# Side-chain swaps in a minibinder against an arsenate reductase-like protein

The target was an arsenate reductase-like protein from Bacteroidota.

Target sequence: MKRIYYLSTCSTCTRILKLISTEDTELIDLKKQNISPEDLDLMKTYSGNYESLFNKRAQKYKSLTDDEKPVNDGDYRSLILKEYTFLKRPAAIIEDKVIVGNNTAAIDSFIKEFGSKN

Starting binder sequence: SESLGEREKKEFKALKKEARELLEQNVGRILKEERKIAAAGGNKAAEERVERIKGEQQEIIKKLQALPEKEPTKENIRKAKQIIRDLRELKKKV

A model of the two together, with the target as the first chain:
Amino acid sequence: MKRIYYLSTCSTCTRILKLISTEDTELIDLKKQNISPEDLDLMKTYSGNYESLFNKRAQKYKSLTDDEKPVNDGDYRSLILKEYTFLKRPAAIIEDKVIVGNNTAAIDSFIKEFGSKN
Amino acid sequence: SESLGEREKKEFKALKKEARELLEQNVGRILKEERKIAAAGGNKAAEERVERIKGEQQEIIKKLQALPEKEPTKENIRKAKQIIRDLRELKKKV
Repeated sequence: MKRIYYLSTCSTCTRILKLISTEDTELIDLKKQNISPEDLDLMKTYSGNYESLFNKRAQKYKSLTDDEKPVNDGDYRSLILKEYTFLKRPAAIIEDKVIVGNNTAAIDSFIKEFGSKN
Repeated sequence: SESLGEREKKEFKALKKEARELLEQNVGRILKEERKIAAAGGNKAAEERVERIKGEQQEIIKKLQALPEKEPTKENIRKAKQIIRDLRELKKKV
């Protein structure tokens, strides 16, 4: 199974998608559809925790009061399901692996696992 | 005609696919069990049992993720078969 959650208004997401082969991949725009609980739980299963999937750079995270901030791994799950900007993006499930984010290591992993478009 | 290397490649790919399908089934069964425990008002012993099962599954996942994508050696095929057996045994515990 190959699925990528991305944000169509994010130039970094669209740049990454242009670098890789996506012809056999389901692409889901987070502005149209947030990650399903089933896919998020599958990502956690492969990555080991929900915190690694969580976007701590989101402005809405910085705006949380102390009592709204996550204190355990389940809190990260709840926040992601309520607000799509809390999911790191792009976020992919590819077979038994998960790749999230847009740093150099993530981009290298996207190219390695999906293959270069060139 | 199919070479020996090609037959091993097909077998290894099929085994990894089966392991992923079993893993997804176990994820669903564990989630259902967690909802059942929560609906009954919680139970510490039941919660600890499920956490042990999840820990066992994580170790199997690490083994699956460690399998090379393109090396269908006899040893890697044996490991894939063992992973499938372990996932089937874990399913019985859920």

Every structure and outcome here was computed, not measured.

1. The first variant was S3E/V27H. The binder's S3 lay in a loop with no lasting target contact, while V27, on helix 1, rested against target T45. The predicted outcome was a large loss relative to the starting binder, which remained the parent sequence. The variant could not be placed with confidence. A bigger, more polar ring at a packed position seemed the likelier cause, though the swaps were not tested separately.

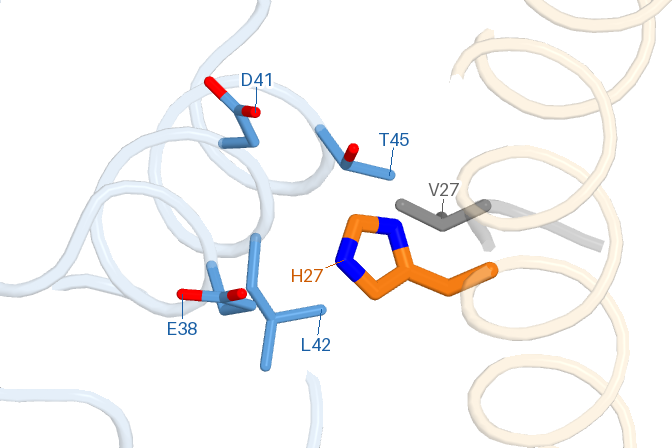
V27H near target E38, D41, L42 and T45, with the old side chain gray, the new one orange and target residues blue. In every panel, a dashed line is a polar contact in that particular model; only those that persist from model to model count as bonds in the text.

2. Q65K changed a helix 2 glutamine that hydrogen-bonded to the backbone of target Y46 and D96. Predicted affinity fell below that of the parent sequence, and no reliable pose emerged. Glutamine's amide can both donate and accept hydrogen bonds, and lysine, which only donates, probably could not bridge the same two sites.

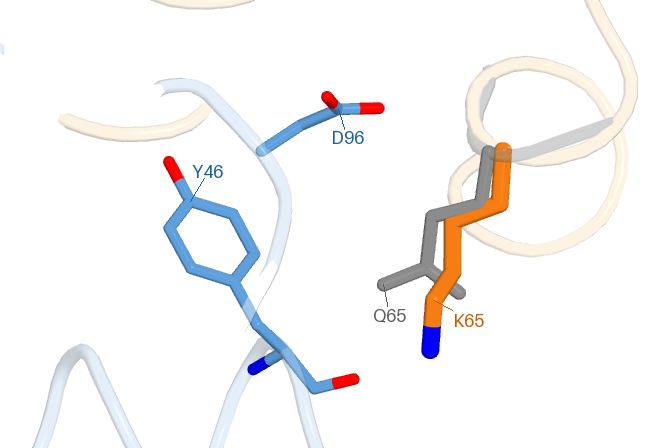
Q65K laid onto the parent's pose, with target Y46 and D96.

3. P68R/E69A altered the end of helix 2 and the adjoining loop, where neither residue touched the target consistently. By the model's reckoning this was a far stronger binder, and it became the parent sequence. R68 formed salt bridges with target D96 and E113 and lay against target K97. Elsewhere, binder L23 picked up target L42 and T45, and binder E24 reached target M1. Binder R20 lost its salt bridge to target D96, binder V27 left target T45, and binder K54 no longer sat near the like charge of target K44. The new charge pairs may have helped, as may relieving the helix of a proline or removing a glutamate, but neither swap could be credited alone.

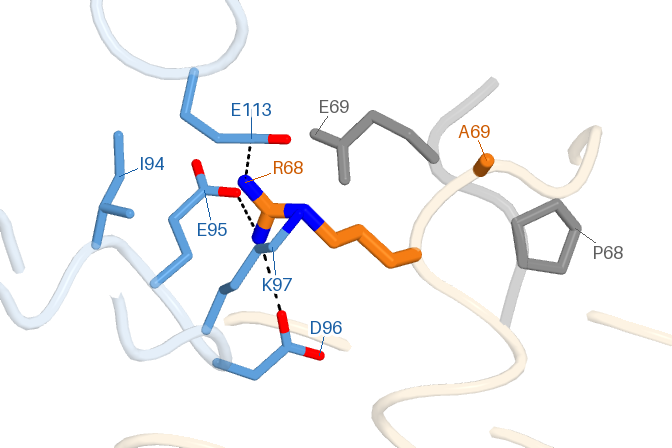
P68R/E69A with target I94, E95, D96, K97 and E113, the old binder laid onto the new pose.

4. R20N/L31H changed two helix 1 residues: R20 had leaned on target E95 and D96, and L31 on target P37 and E38. Against the parent sequence, the computed result was a heavy loss, with no dependable placement. Asparagine lacks arginine's reach and charge beside two acids, and histidine may fit a proline surface less well than leucine does. Either could have been responsible.

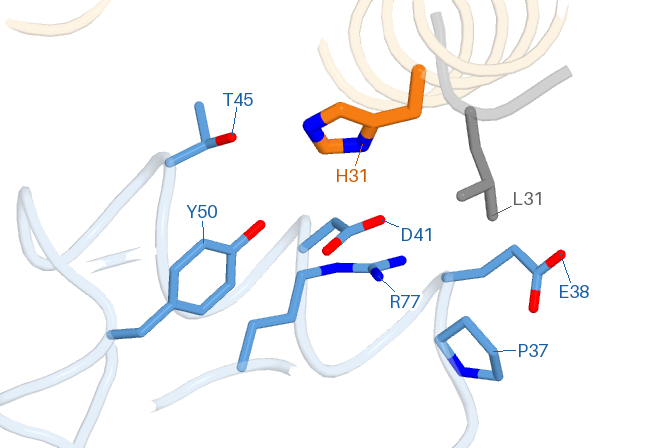
L31H with target P37, E38, D41, T45, Y50 and R77.

5. Q65Y replaced the glutamine that now both nestled against target Y46 and D96 and bonded to their backbone. Modelled affinity stood far below that of the parent sequence, and the binding geometry was left uncertain. A rigid aromatic ring was probably unable to reproduce the amide's hydrogen bonds so close to the target's main chain.

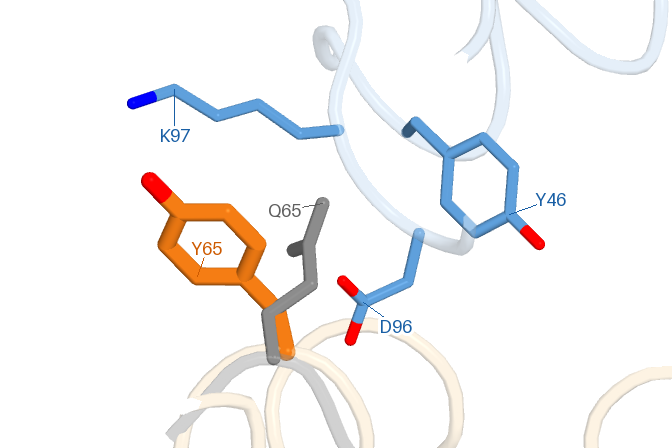
Q65Y overlaid on the parent's pose, with target Y46, D96 and K97.

6. I61V trimmed one carbon from a helix 2 residue lying against target T45 and Y46. The variant was predicted to bind more strongly than the parent sequence and was carried forward. V61 kept both contacts, while binder L23 lost its packing with target L42 and binder Q65 its packing with target Y46. The smaller branched side chain may have let the helix settle more comfortably, but the contacts did not explain the gain.

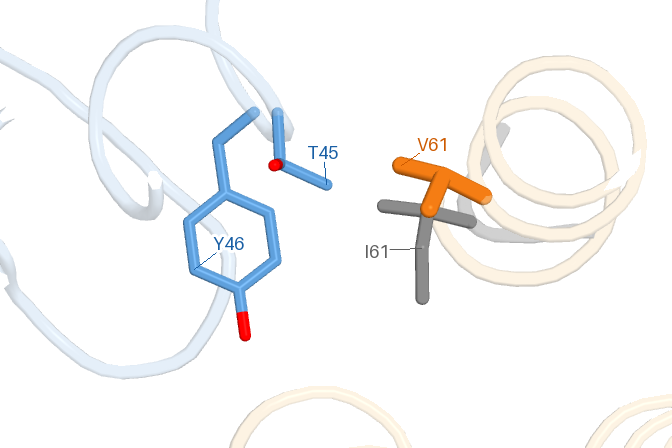
I61V beside target T45 and Y46.

7. Q65R put a long, charged side chain in place of the amide bonded to the backbone of target Y46 and D96. Compared with the parent sequence, the modelled outcome was a large loss. R65 retained the backbone bond to target D96 but not the one to Y46. This suggested that holding both mattered, and that a positive charge near an aspartate was no substitute.

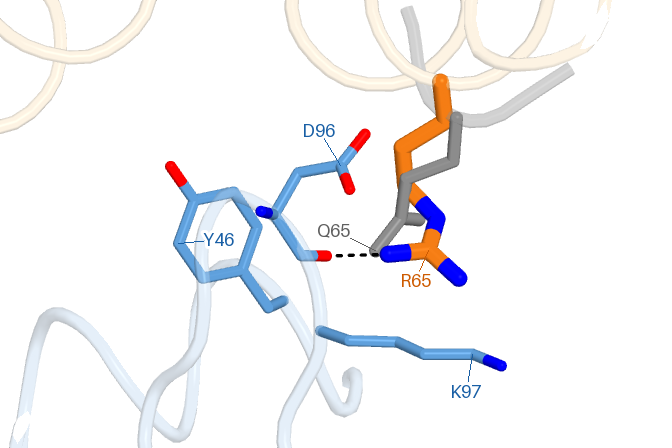
Q65R with target Y46, D96 and K97.

8. E24L swapped a helix 1 glutamate that lay against target L42. Expected affinity dropped below that of the parent sequence. L24 only grazed target L42, although binder L23 regained contact with it. Leucine might look the natural partner for another leucine, but the longer glutamate perhaps reached it better while leaving its charge in water.

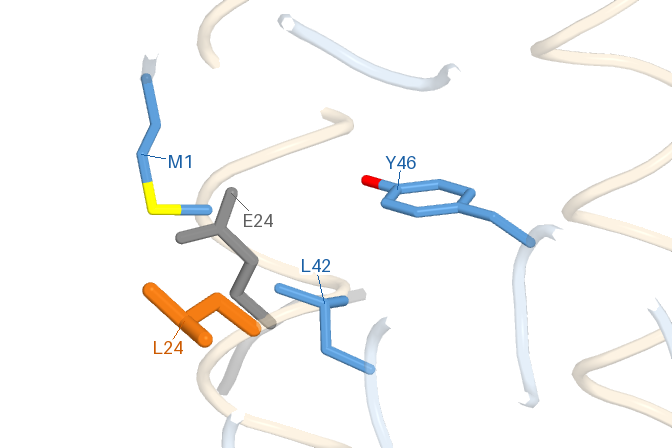
E24L with target M1, L42 and Y46.

9. L23K changed the helix 1 leucine that sat against target T45 and Y46. The model rated the variant a far weaker binder than the parent sequence and found no convincing pose. The likely cost was that of pulling a charge out of water onto an uncharged patch, together with losing leucine's packing.

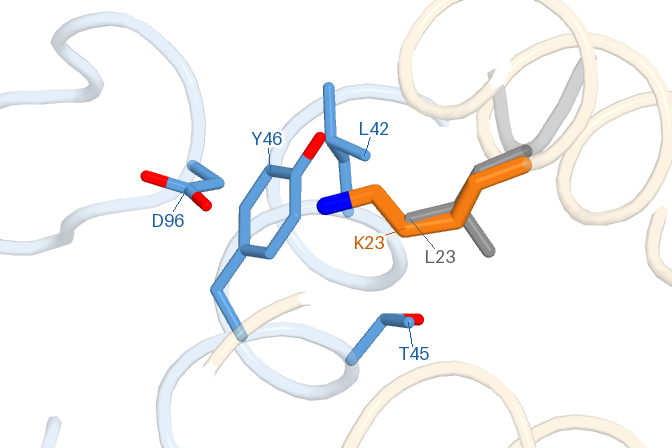
L23K laid onto the parent's pose, with target L42, T45, Y46 and D96.

10. V27T/R35P involved two helix 1 residues. V27 by now touched target D41, L42 and T45, and R35 made a salt bridge with target E38. The predicted result was a steep loss against the parent sequence. T27 held only target D41, and P35 made no persistent contact. Threonine puts a hydroxyl where valine has a methyl, which may have spoiled the packing, while proline removed the charge and could have distorted the helix. Their shares of the damage could not be separated.

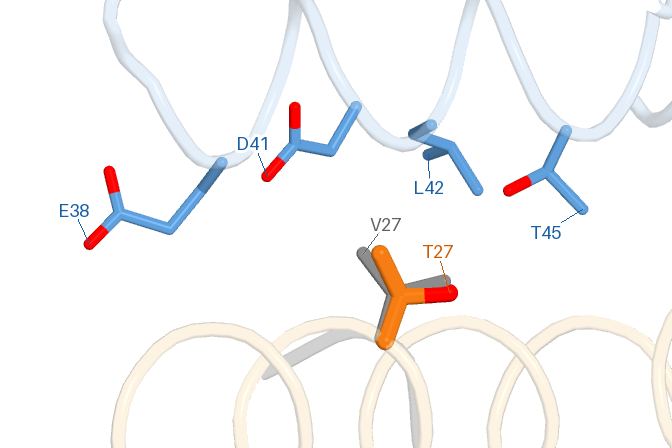
V27T with target E38, D41, L42 and T45.

11. L31V shortened the helix 1 leucine resting on target P37 and E38. Computed affinity stood about level with that of the parent sequence, which was retained. V31 kept both partners and added target D41. Binder L23, V27 and Q58 also gained packing with target L42, E38 and T45, respectively. The site apparently accepted either aliphatic residue, and the extra contacts brought no evident benefit.

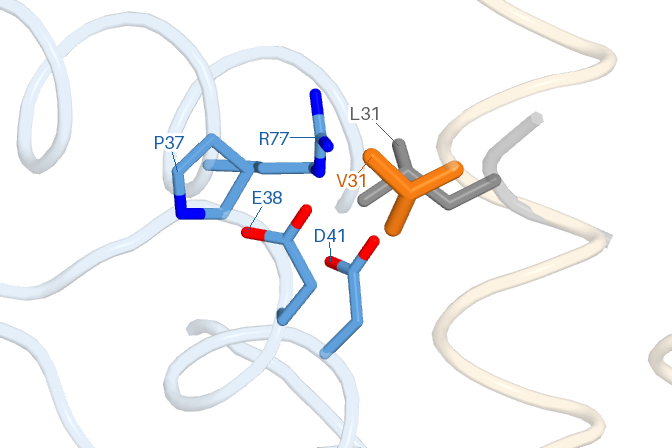
L31V with target P37, E38, D41 and R77.

12. V27M/Q65H changed both helices, replacing the valine against target D41, L42 and T45 and the glutamine bonded to the backbone of target Y46 and D96. The variant was predicted to be a much weaker binder than the parent sequence, and its position on the target was unresolved. The earlier single swaps of Q65 made histidine a plausible cause, though methionine may also have been too long for its site.

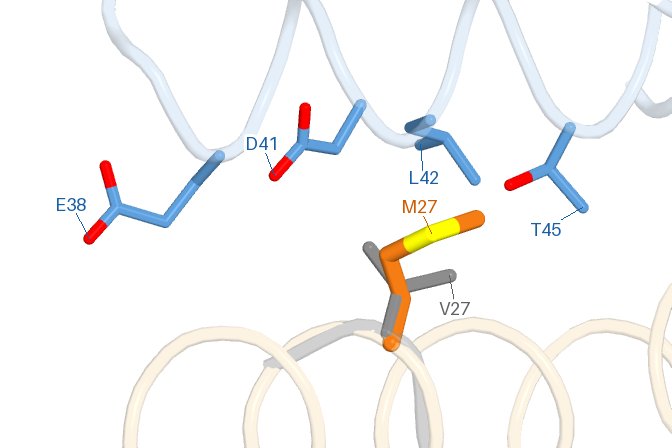
V27M overlaid on the parent's pose, with target E38, D41, L42 and T45.

13. L31D/Q65N exchanged the leucine on target P37 and E38 for an acid and shortened the amide that reached the backbone of target Y46 and D96. With the parent sequence as the comparison, the computed outcome was a large loss. No trustworthy pose was obtained. Aspartate could have been repelled by target E38, and asparagine could have fallen short of the backbone, but neither effect was isolated.

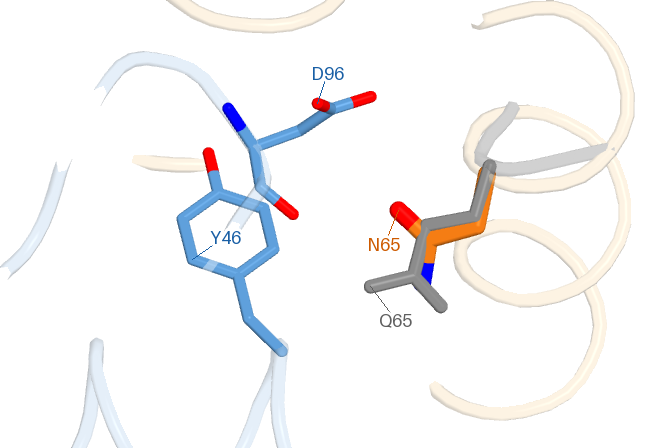
Q65N laid onto the parent's pose, with target Y46 and D96.

14. Q65L/R68D altered two neighbors on helix 2. Q65 had bonded to the backbone of target Y46 and D96, and R68 had paired with the charges of target D96 and E113. Predicted affinity lay far below that of the parent sequence, and the complex could not be modelled reliably. Leucine's side chain cannot hydrogen-bond, and aspartate would have faced two acids, so both swaps may have contributed.

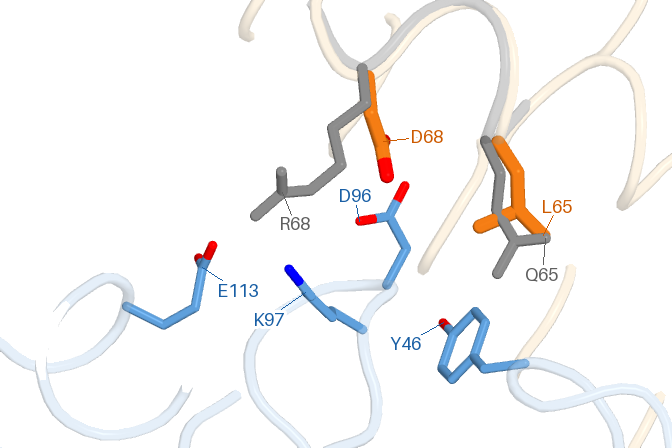
Q65L/R68D overlaid on the parent's pose, with target Y46, D96, K97 and E113.

15. L23I moved the branch point of the helix 1 side chain touching target T45 and Y46. By the model's estimate the variant bound more strongly than the parent sequence, and it took over that role. I23 packed against target Y46 alone, and binder Q58 gained packing against target T45. Staying hydrophobic while changing shape may have improved the fit of both helices. The Q58 contact was unlikely to be the whole explanation, since it had also appeared with L31V.

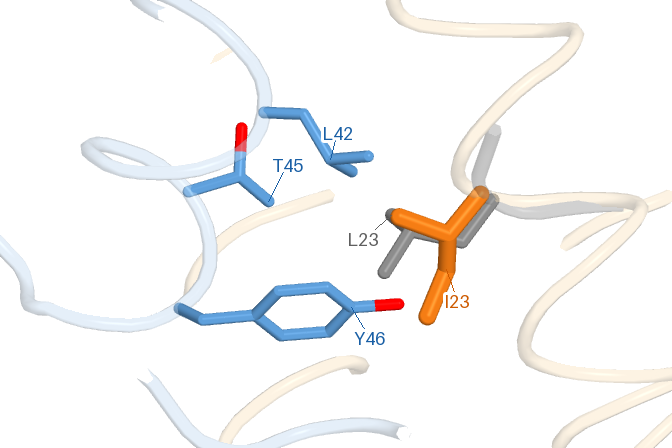
L23I with target L42, T45 and Y46.

16. R68N replaced the arginine at the end of helix 2, which in this parent only brushed target D96. The predicted outcome was a wash, and the parent sequence kept R68. N68 formed a hydrogen bond to target D96. A positive charge therefore seemed dispensable here by this stage, a reason for caution in attributing the P68R/E69A gain to salt bridges.

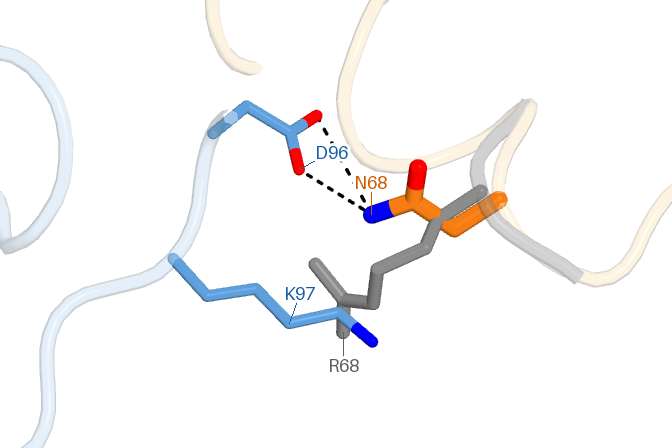
R68N with target D96 and K97.

The best design overall carried L23I/I61V/P68R/E69A. It was predicted to bind far better than the starting sequence, with a confidently modelled interface.

Final binder sequence: SESLGEREKKEFKALKKEARELIEQNVGRILKEERKIAAAGGNKAAEERVERIKGEQQEIVKKLQALRAKEPTKENIRKAKQIIRDLRELKKKV

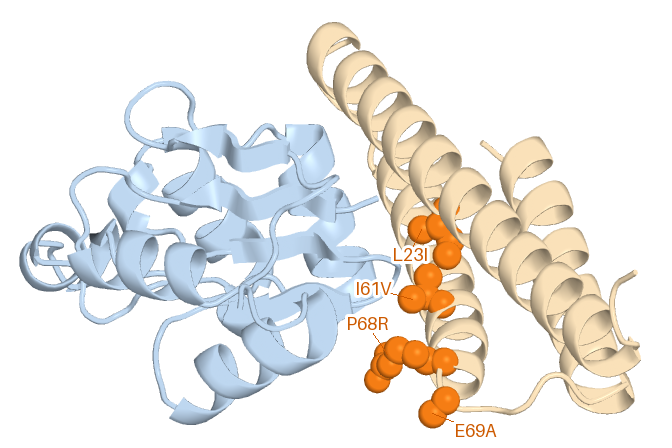
The whole final complex, with the target pale blue, the binder pale orange and the side chains that differ from the start as orange spheres.

The predictions favored a binder that covered target L42, T45 and Y46 with compact aliphatic side chains: isoleucine at binder position 23 and valine at 27 and 61. Beside these, binder Q58 bonded to the backbone of target T45, and binder Q65 to that of target Y46 and D96. Glutamine at 65 was the best-supported preference, since lysine, tyrosine and arginine each lowered predicted binding on their own.

Around that center, the predictions accepted leucine or valine at binder position 31, over target P37 and E38, and arginine or asparagine at 68, near target D96. They preferred glutamate to leucine at binder position 24. Binder R20 lay against target E95 and D96, and binder R35 paired with target E38, so arginine looked suited to both acidic edges, although neither was swapped alone.

The clearest things to avoid, by prediction, were replacing binder Q65 and putting lysine at 23. Paired swaps also argued, less firmly, against larger or polar residues at binder position 27, histidine or aspartate at 31, an acid at 68, and proline in the contacting helices.